The binder covered a broad surface of an SDR family NAD(P)-dependent oxidoreductase from Rhodococcus: an exposed strand, the helices flanking it, and several polar loops. The binder's second strand paired with that target strand, while its two helices lay against the surrounding surface.

Target sequence: MGSTSWWSTPASGSSLQKFHESTTERYRAVMATNVDGAFFTMRETSRVLVEQGTGGSMIVTSSLGALQGAGRNQPYVASKAAVLALANGCAVEFARHRIRVNSVLPGRIATDMTGPLQESDVFNSNVIGRVPLGRWGTPEDFEGIAVYLASDASSFQTGSTTLIDGGYSMF

Starting minibinder, 69 residues: MSEEEEREEREAVREAADRIAEALERRGIPAVRLDVDDPDGDPVNTIIAVPGPASPERIARAVREAFEE

Predicted structure:
Amino acid sequence: MGSTSWWSTPASGSSLQKFHESTTERYRAVMATNVDGAFFTMRETSRVLVEQGTGGSMIVTSSLGALQGAGRNQPYVASKAAVLALANGCAVEFARHRIRVNSVLPGRIATDMTGPLQESDVFNSNVIGRVPLGRWGTPEDFEGIAVYLASDASSFQTGSTTLIDGGYSMF
Amino acid sequence: MSEEEEREEREAVREAADRIAEALERRGIPAVRLDVDDPDGDPVNTIIAVPGPASPERIARAVREAFEE
């Protein structure tokens, strides 16, 4: 009977809307899910880490949407940028407590749910054609960054945003 | 952005967070995974906290209680 949906809020689902036809309801649902949720999570985590007094490391996974524009989904994109802003503010404020806060943004990742898309020759060629390293990312591509950010190897790094996207966003 | 592209992006976040958490667990590095989920149960953002000697459960409980208020 572990934890329930106490981290969850009612969400808008994923319907895309032209901006001039966007509903207040969708906007508020996205903000309450993505931004308020991240705020509560970071605030409470920080409270415990500061009270502990022994430092720590927070790794925030967000998305390329935080850095790129996307039509018909401005509330989602805005919320992803807001989460990075919260993380960066925490990085600055909690450095004196030896708490580092760094963000990781995945690119196009091959997963079981993307299998049908990867089997489309046109879709696969379009994605790979925009990835300078010439392949989909895989979950294995995140092993190293996890260990690096969790350890003293990254002791001088806080407030950073690391793209693990094979160059996709820079192309 | 299509609905498929948004779903792919959410799945990429989930898979990255899964592997980060698994990599730390395999190495015996205490960590807590804190998901910000939509109602479909898919994370839209994940925070992984490496608390050192603090109990990961203390962090998880504090976060849970904040969402219930």

All structures and binding effects here, however believable, were predicted rather than measured. Each trial changed binder residues in the best design so far, and its changes were carried forward only if the result ranked higher.

## Trial 1

M1I+E3D ranked about level with the starting design. At the binder's tip, isoleucine still lay against the target's A70 but lost the backbone hydrogen bond to G71. The shorter aspartate only grazed target L16, where glutamate had packed, so these outlying contacts seemed to matter little.

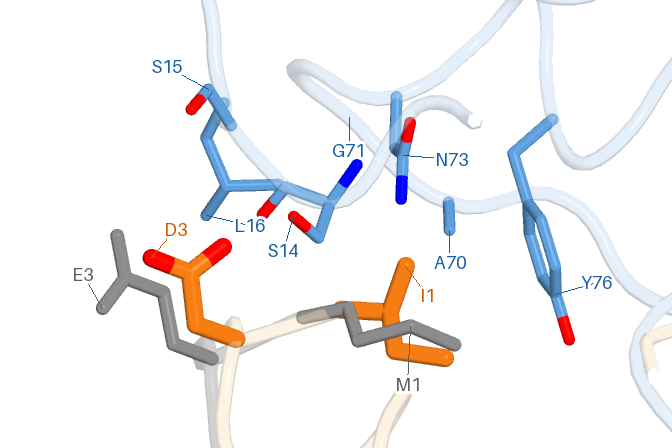
M1I+E3D near target L16, A70 and G71, with old side chains gray, new ones orange and target residues blue. In every panel, a dashed line is a polar contact in that particular model; the text follows the consensus of the predictions, so the two can differ.

## Trial 2

E15R+I20Q+N45T+T46V left the ranking essentially unchanged. In the binder's first helix, Q20 hydrogen-bonded to target T61 and exchanged contact with I59 for F142, while R15 stayed against target T111. On the binder's second strand, T45 lost target K80 and V83, but V46 preserved the backbone pairing. Gains and losses may have cancelled.

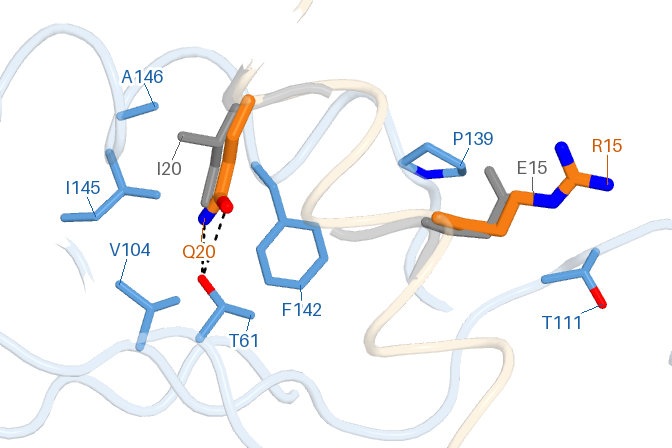
I20Q+E15R with target T61, T111, F142 and A146.

## Trial 3

With N45L+R64L, the design ranked neither higher nor lower. Leucine's side chain cannot hydrogen-bond, so position 45 traded its bonds to target S62 and K80 for nonpolar contact with A38. Binder L64 remained on target W6 and added T4.

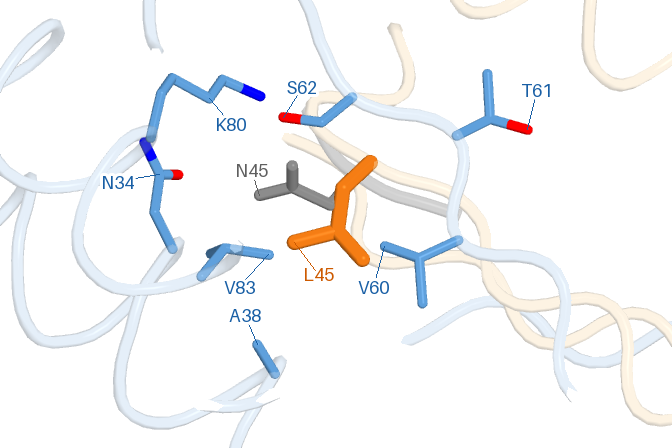
N45L among target A38, S62, K80 and V83.

## Trial 4

I20M+V36I ranked higher and became the best design so far. The flexible methionine left target I59 and reached T61 and F142 while keeping A146. Isoleucine, one carbon larger than valine, extended the binder's first strand contact from target G37 to A38 as well. Both plausibly filled nonpolar space better, although neither was tested alone.

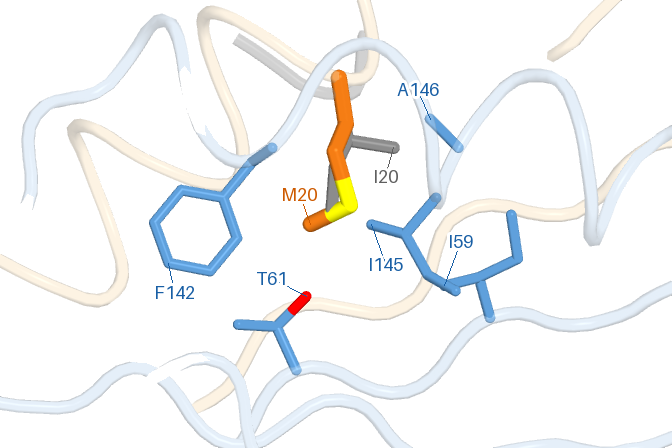
I20M beside target I59, T61, F142 and A146.

## Trial 5

L24F+A62F ranked lower than the new best design. Binder L24 had rested on A146, V147 and A150 of a target helix; phenylalanine lost V147 and reached the target's I59 instead. Binder F62 made little contact. A rigid ring may have fitted that helix less well than leucine, though either change could have been responsible.

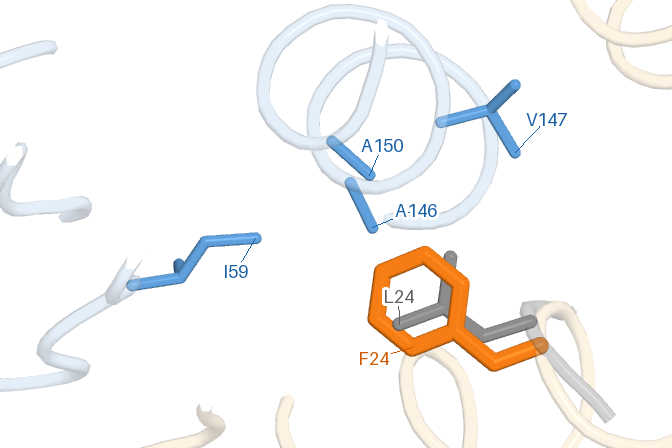
L24F with target I59, A146, V147 and A150.

## Trial 6

The design carrying E9P+E11D+E68F ranked far lower. Binder E9 had hydrogen-bonded to target S63, Y76 and the backbone of G65, and proline made none of these bonds. Binder D11 kept its packing but lost hydrogen bonds to target T111 and M113, while position 68 had no lasting contact either way. Proline was a likely culprit, since it removed a polar anchor and also tends to disrupt helices.

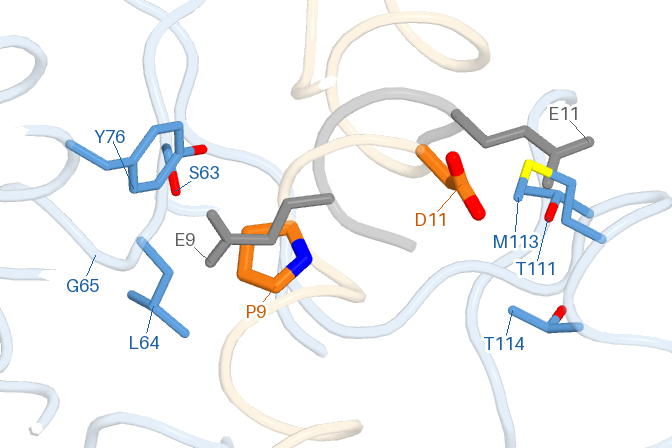
E9P+E11D near target S63, G65, Y76, T111 and M113.

## Trial 7

P39E+N45S+A60R made no real difference to the rank. The small serine gave up hydrogen bonds to target T61 and S62, and neither binder E39 nor R60 held a steady contact. As in earlier trials, the asparagine at position 45 appeared replaceable.

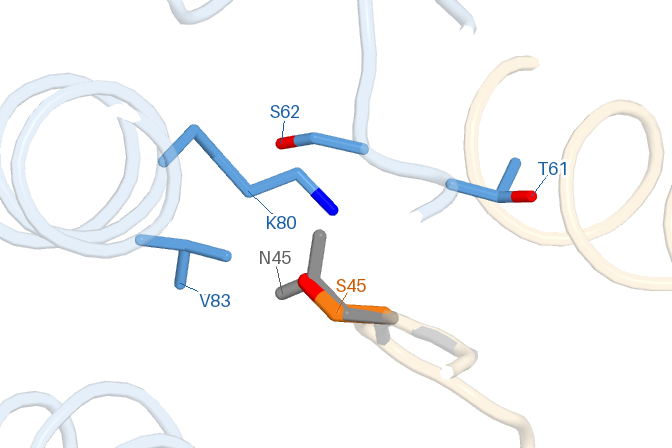
N45S beside target T61, S62, K80 and V83.

## Trial 8

E6D+A12Y+A60V ranked alongside the best design so far. Aspartate kept the hydrogen bond to target N73 but no longer lay against Y76. Tyrosine spread over target G107, R108 and I109, where alanine had met only I109, and valine lost target W6. There was evidently room for a ring at position 12, without a clear benefit.

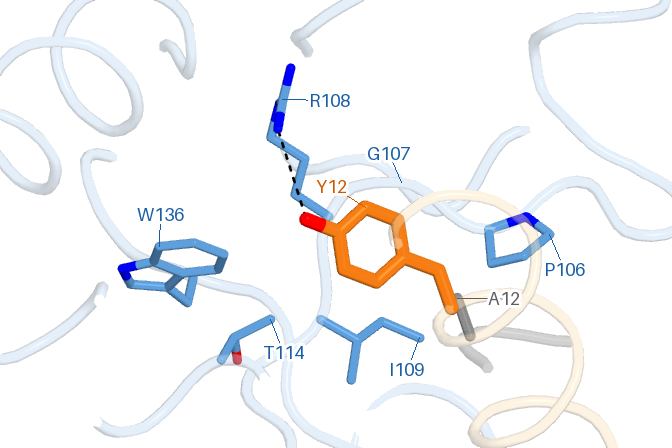
A12Y with target G107, R108 and I109.

## Trial 9

After A31Y+F67L, the ranking held steady. Binder Y31 found no lasting partner. Near the end of the binder's second helix, leucine retained target F40 but lost W7 and G37, suggesting that a smaller nonpolar side chain could suffice there.

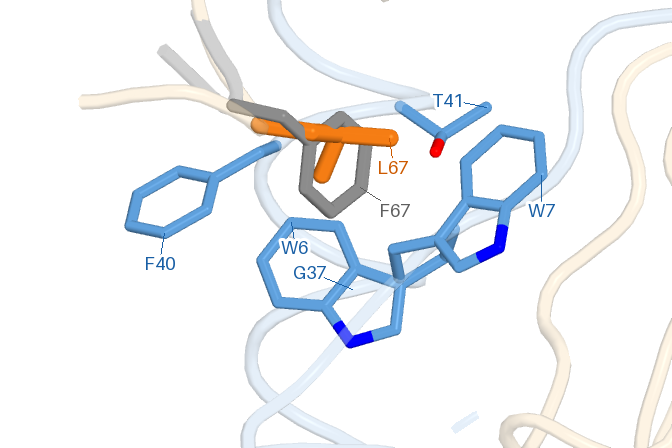
F67L near target W7, G37 and F40.

## Trial 10

V13I+A16M+R19A ranked higher, and all three changes were carried forward. Binder A16 had touched only target F142, whereas methionine also reached V104 and P106. Isoleucine stayed on target T61. Alanine at position 19 kept target P139 but gave up salt bridges to E140 and E143. Fuller packing of the nonpolar patch may have outweighed those bridges, which often contribute little when exposed to water, but no change was isolated.

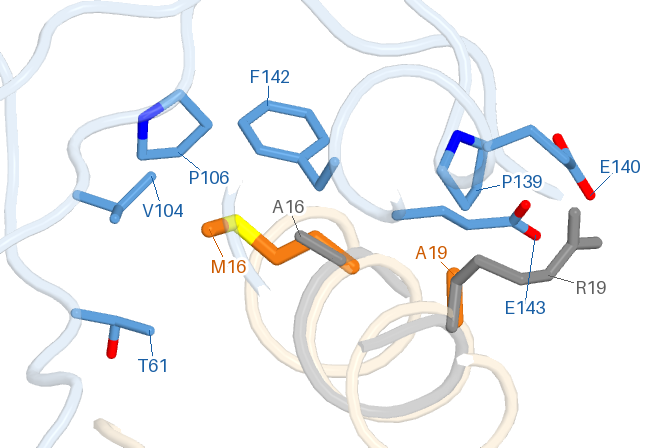
A16M+R19A among target V104, P106, P139, E140, F142 and E143.

## Trial 11

I13K+A49E+A54K ranked lower, and the binder shifted on the target. Binder K13 moved from target T61 to P106, and K54 lost target Q52, although E49 gained a backbone hydrogen bond to target S57. Binder E6 also let go of target N73 and Y76. Placing a charge where isoleucine had packed may have unsettled the first helix.

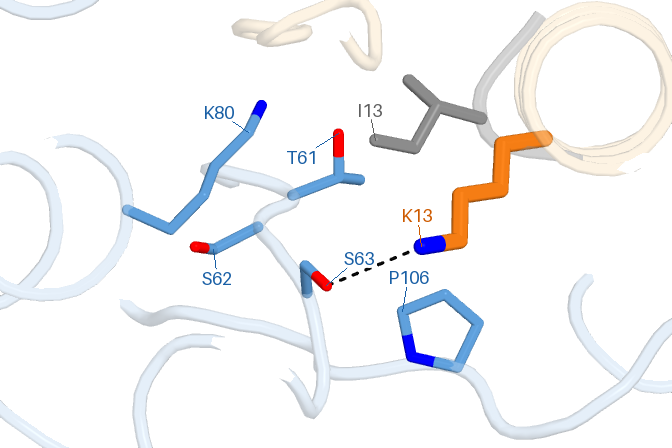
I13K with target T61, S63 and P106.

## Trial 12

R10L+P53E produced a design of about equal rank. Leucine settled against target Y76, which arginine had only brushed, and glutamate lay on target T54 as proline had. The added contact brought no evident gain in predicted binding.

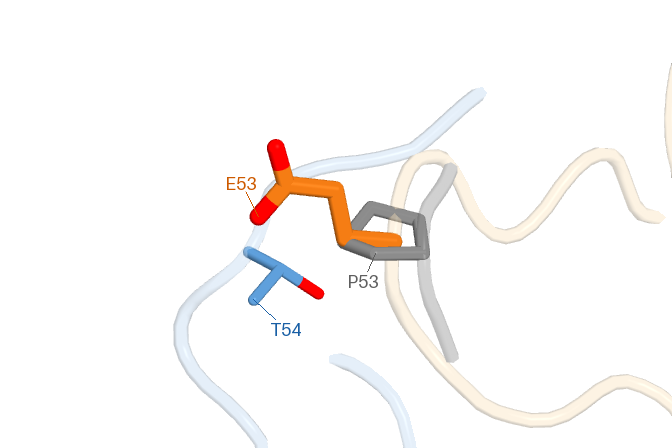
P53E beside target T54.

## Trial 13

The rank was also much the same with E3Y+E4Q+E6Y+I29F. Both tyrosines reached target L16, phenylalanine covered target V147, A150 and S151, and glutamine made only glancing contacts. However, position 6 lost its salt bridge to target R26 and its hydrogen bond to N73. The aromatic packing may simply have offset those polar losses.

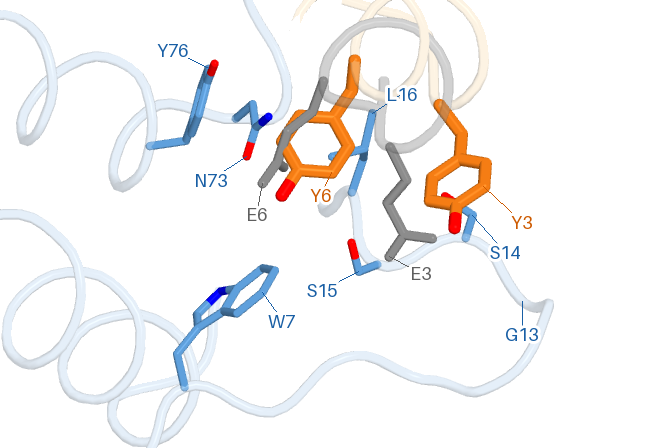
E3Y+E6Y near target S14, L16, N73 and Y76.

## Trial 14

E4I+D37E+A54N ranked on a par with the best design so far. Isoleucine found new packing against target R108 and Y168, while the other two positions kept their previous partners. The contacts did not explain why this addition failed to help.

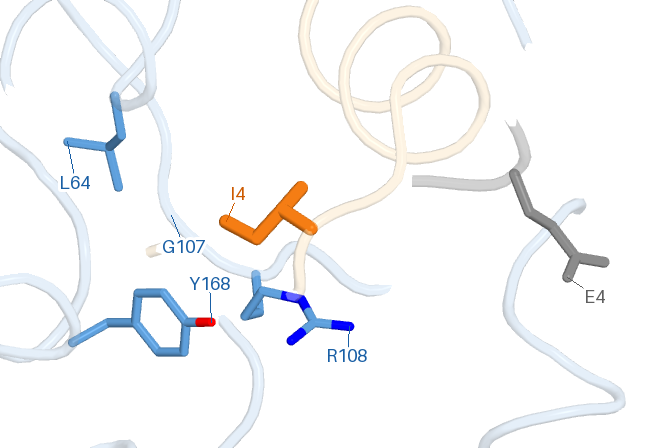
E4I near target R108 and Y168, with the old binder overlaid on the new pose.

## Trial 15

E11V+E15R+P53E+A62K ranked higher and replaced the best design so far. Binder E15 had sat close to the target's negatively charged D112, and arginine turned that repulsion into a salt bridge. Valine added target T111 to the existing M113 contact, lysine lay against target V48, and glutamate stayed on target T54. Charge matching was an attractive explanation, but E15R, like P53E, had already appeared in a trial that ranked level. It formed no such bridge then, so any benefit may have depended on its neighbours.

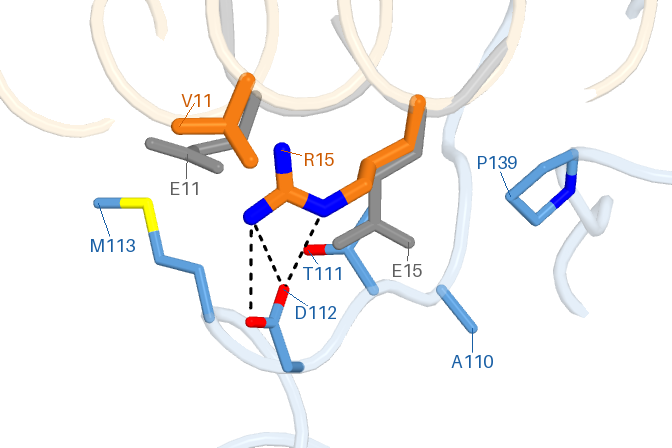
E11V+E15R with target T111, D112, M113 and P139.

## Trial 16

With E9L+A19P, the design ranked lower. Leucine could not reproduce the glutamate's hydrogen bonds to target S63 and Y76. Proline kept the contact with target P139 but may have strained the binder's first helix. Both replacements of E9 thus accompanied a drop, though each trial also put a proline into that helix.

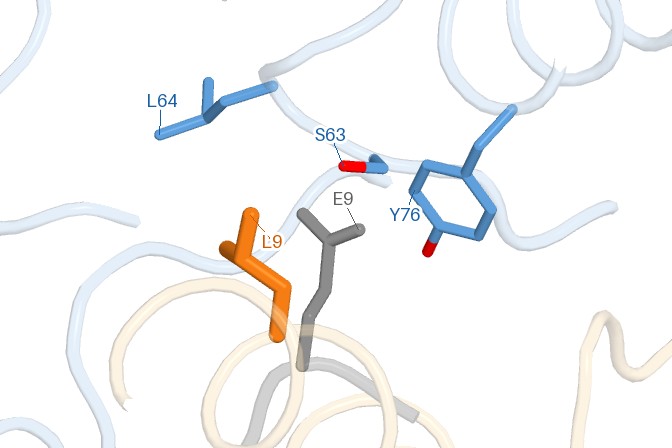
E9L beside target S63, L64 and Y76.

## Trial 17

E6Q+A12G+A54I also ranked lower. Uncharged glutamine kept the hydrogen bond to target N73 but lost the R26 salt bridge and the Y76 contact. Glycine scarcely reached target I109, while isoleucine added target V48. Because other changes at position 6 had been tolerated, glycine, which has no side chain to pack and tends to weaken helices, was a reasonable suspect.

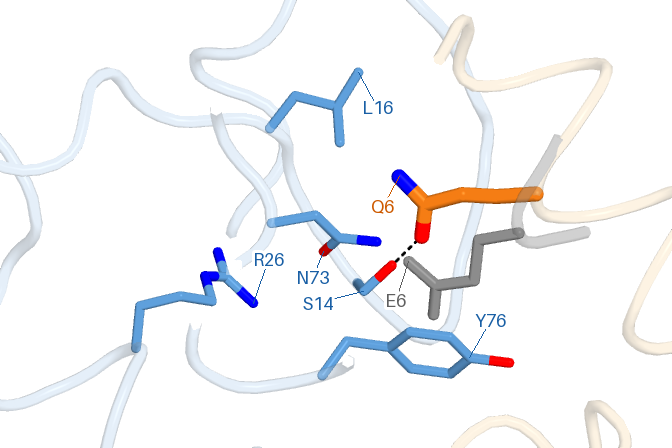
E6Q near target R26, N73 and Y76.

## Trial 18

A lower rank followed T46H+A54T+A66D. Histidine preserved the backbone hydrogen bonds to target T61, and threonine remained on target Q52. Aspartate placed a negative charge beside the target's E44, where alanine had packed. Repulsion was a plausible cause, although a cost from the other changes could not be excluded.

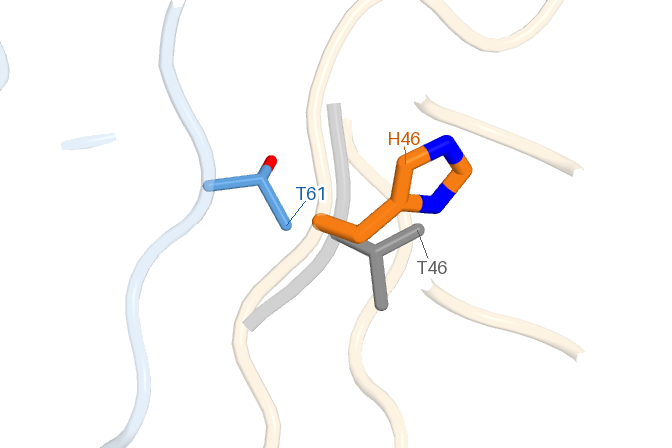
T46H beside target T61.

## Trial 19

V63K+A66K ranked about the same as the best design so far. Valine and alanine had rested on target T41 and E44 respectively, but neither lysine held a steady contact. Offering E44 an opposite charge therefore produced no salt bridge, and the contacts left it unclear why the lost packing cost so little.

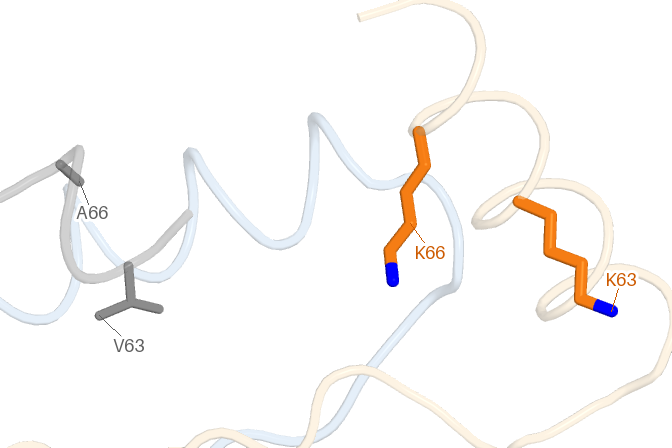
V63K+A66K with the old binder overlaid on the new pose and no target residue near enough to draw.

## The final design

The best design overall came from trial 15 and ranked far higher than the start. It combined I20M+V36I, V13I+A16M+R19A and E11V+E15R+P53E+A62K, and its interface was predicted with confidence.

Final sequence: MSEEEEREERVAIRRMADAMAEALERRGIPAVRLDIDDPDGDPVNTIIAVPGEASPERIARKVREAFEE

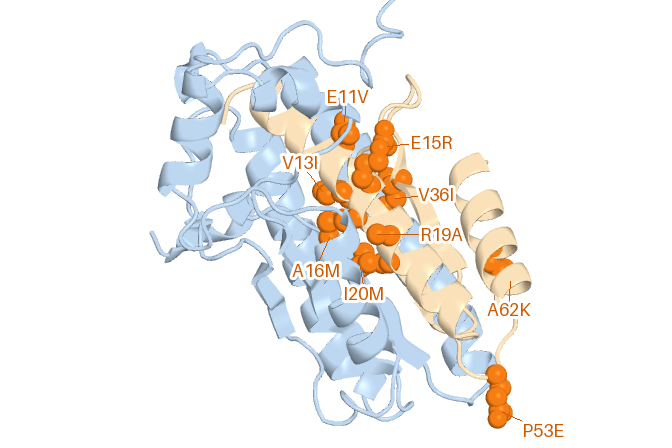
The final complex, with the target pale blue, the binder pale orange and side chains that differ from the start as orange spheres.

## What this target wants from a binder

The predictions favored a binder that paired its backbone at positions 46, 48 and 50 with target T61, I59 and S57, and placed fitted nonpolar side chains on either side. Binder M16 and M20 covered target V104, P106, F142 and A146. Branched side chains suited binder position 13 against target T61, 24 against V147, and 36 against G37 and A38.

Around that core, the favored designs matched the target's polar groups: binder E9 hydrogen-bonded to target S63 and Y76, and binder R15 paired with target D112. Binder position 45 was permissive, and extra packing near the binder's amino terminus brought no clear predicted gain.

Since changes always came in groups, the cautions remained inferences. The predictions argued against removing binder E9, putting proline or glycine into the first helix, placing a charge at position 13 or a bulky ring at 24, and setting an acidic side chain at 66 beside the target's E44.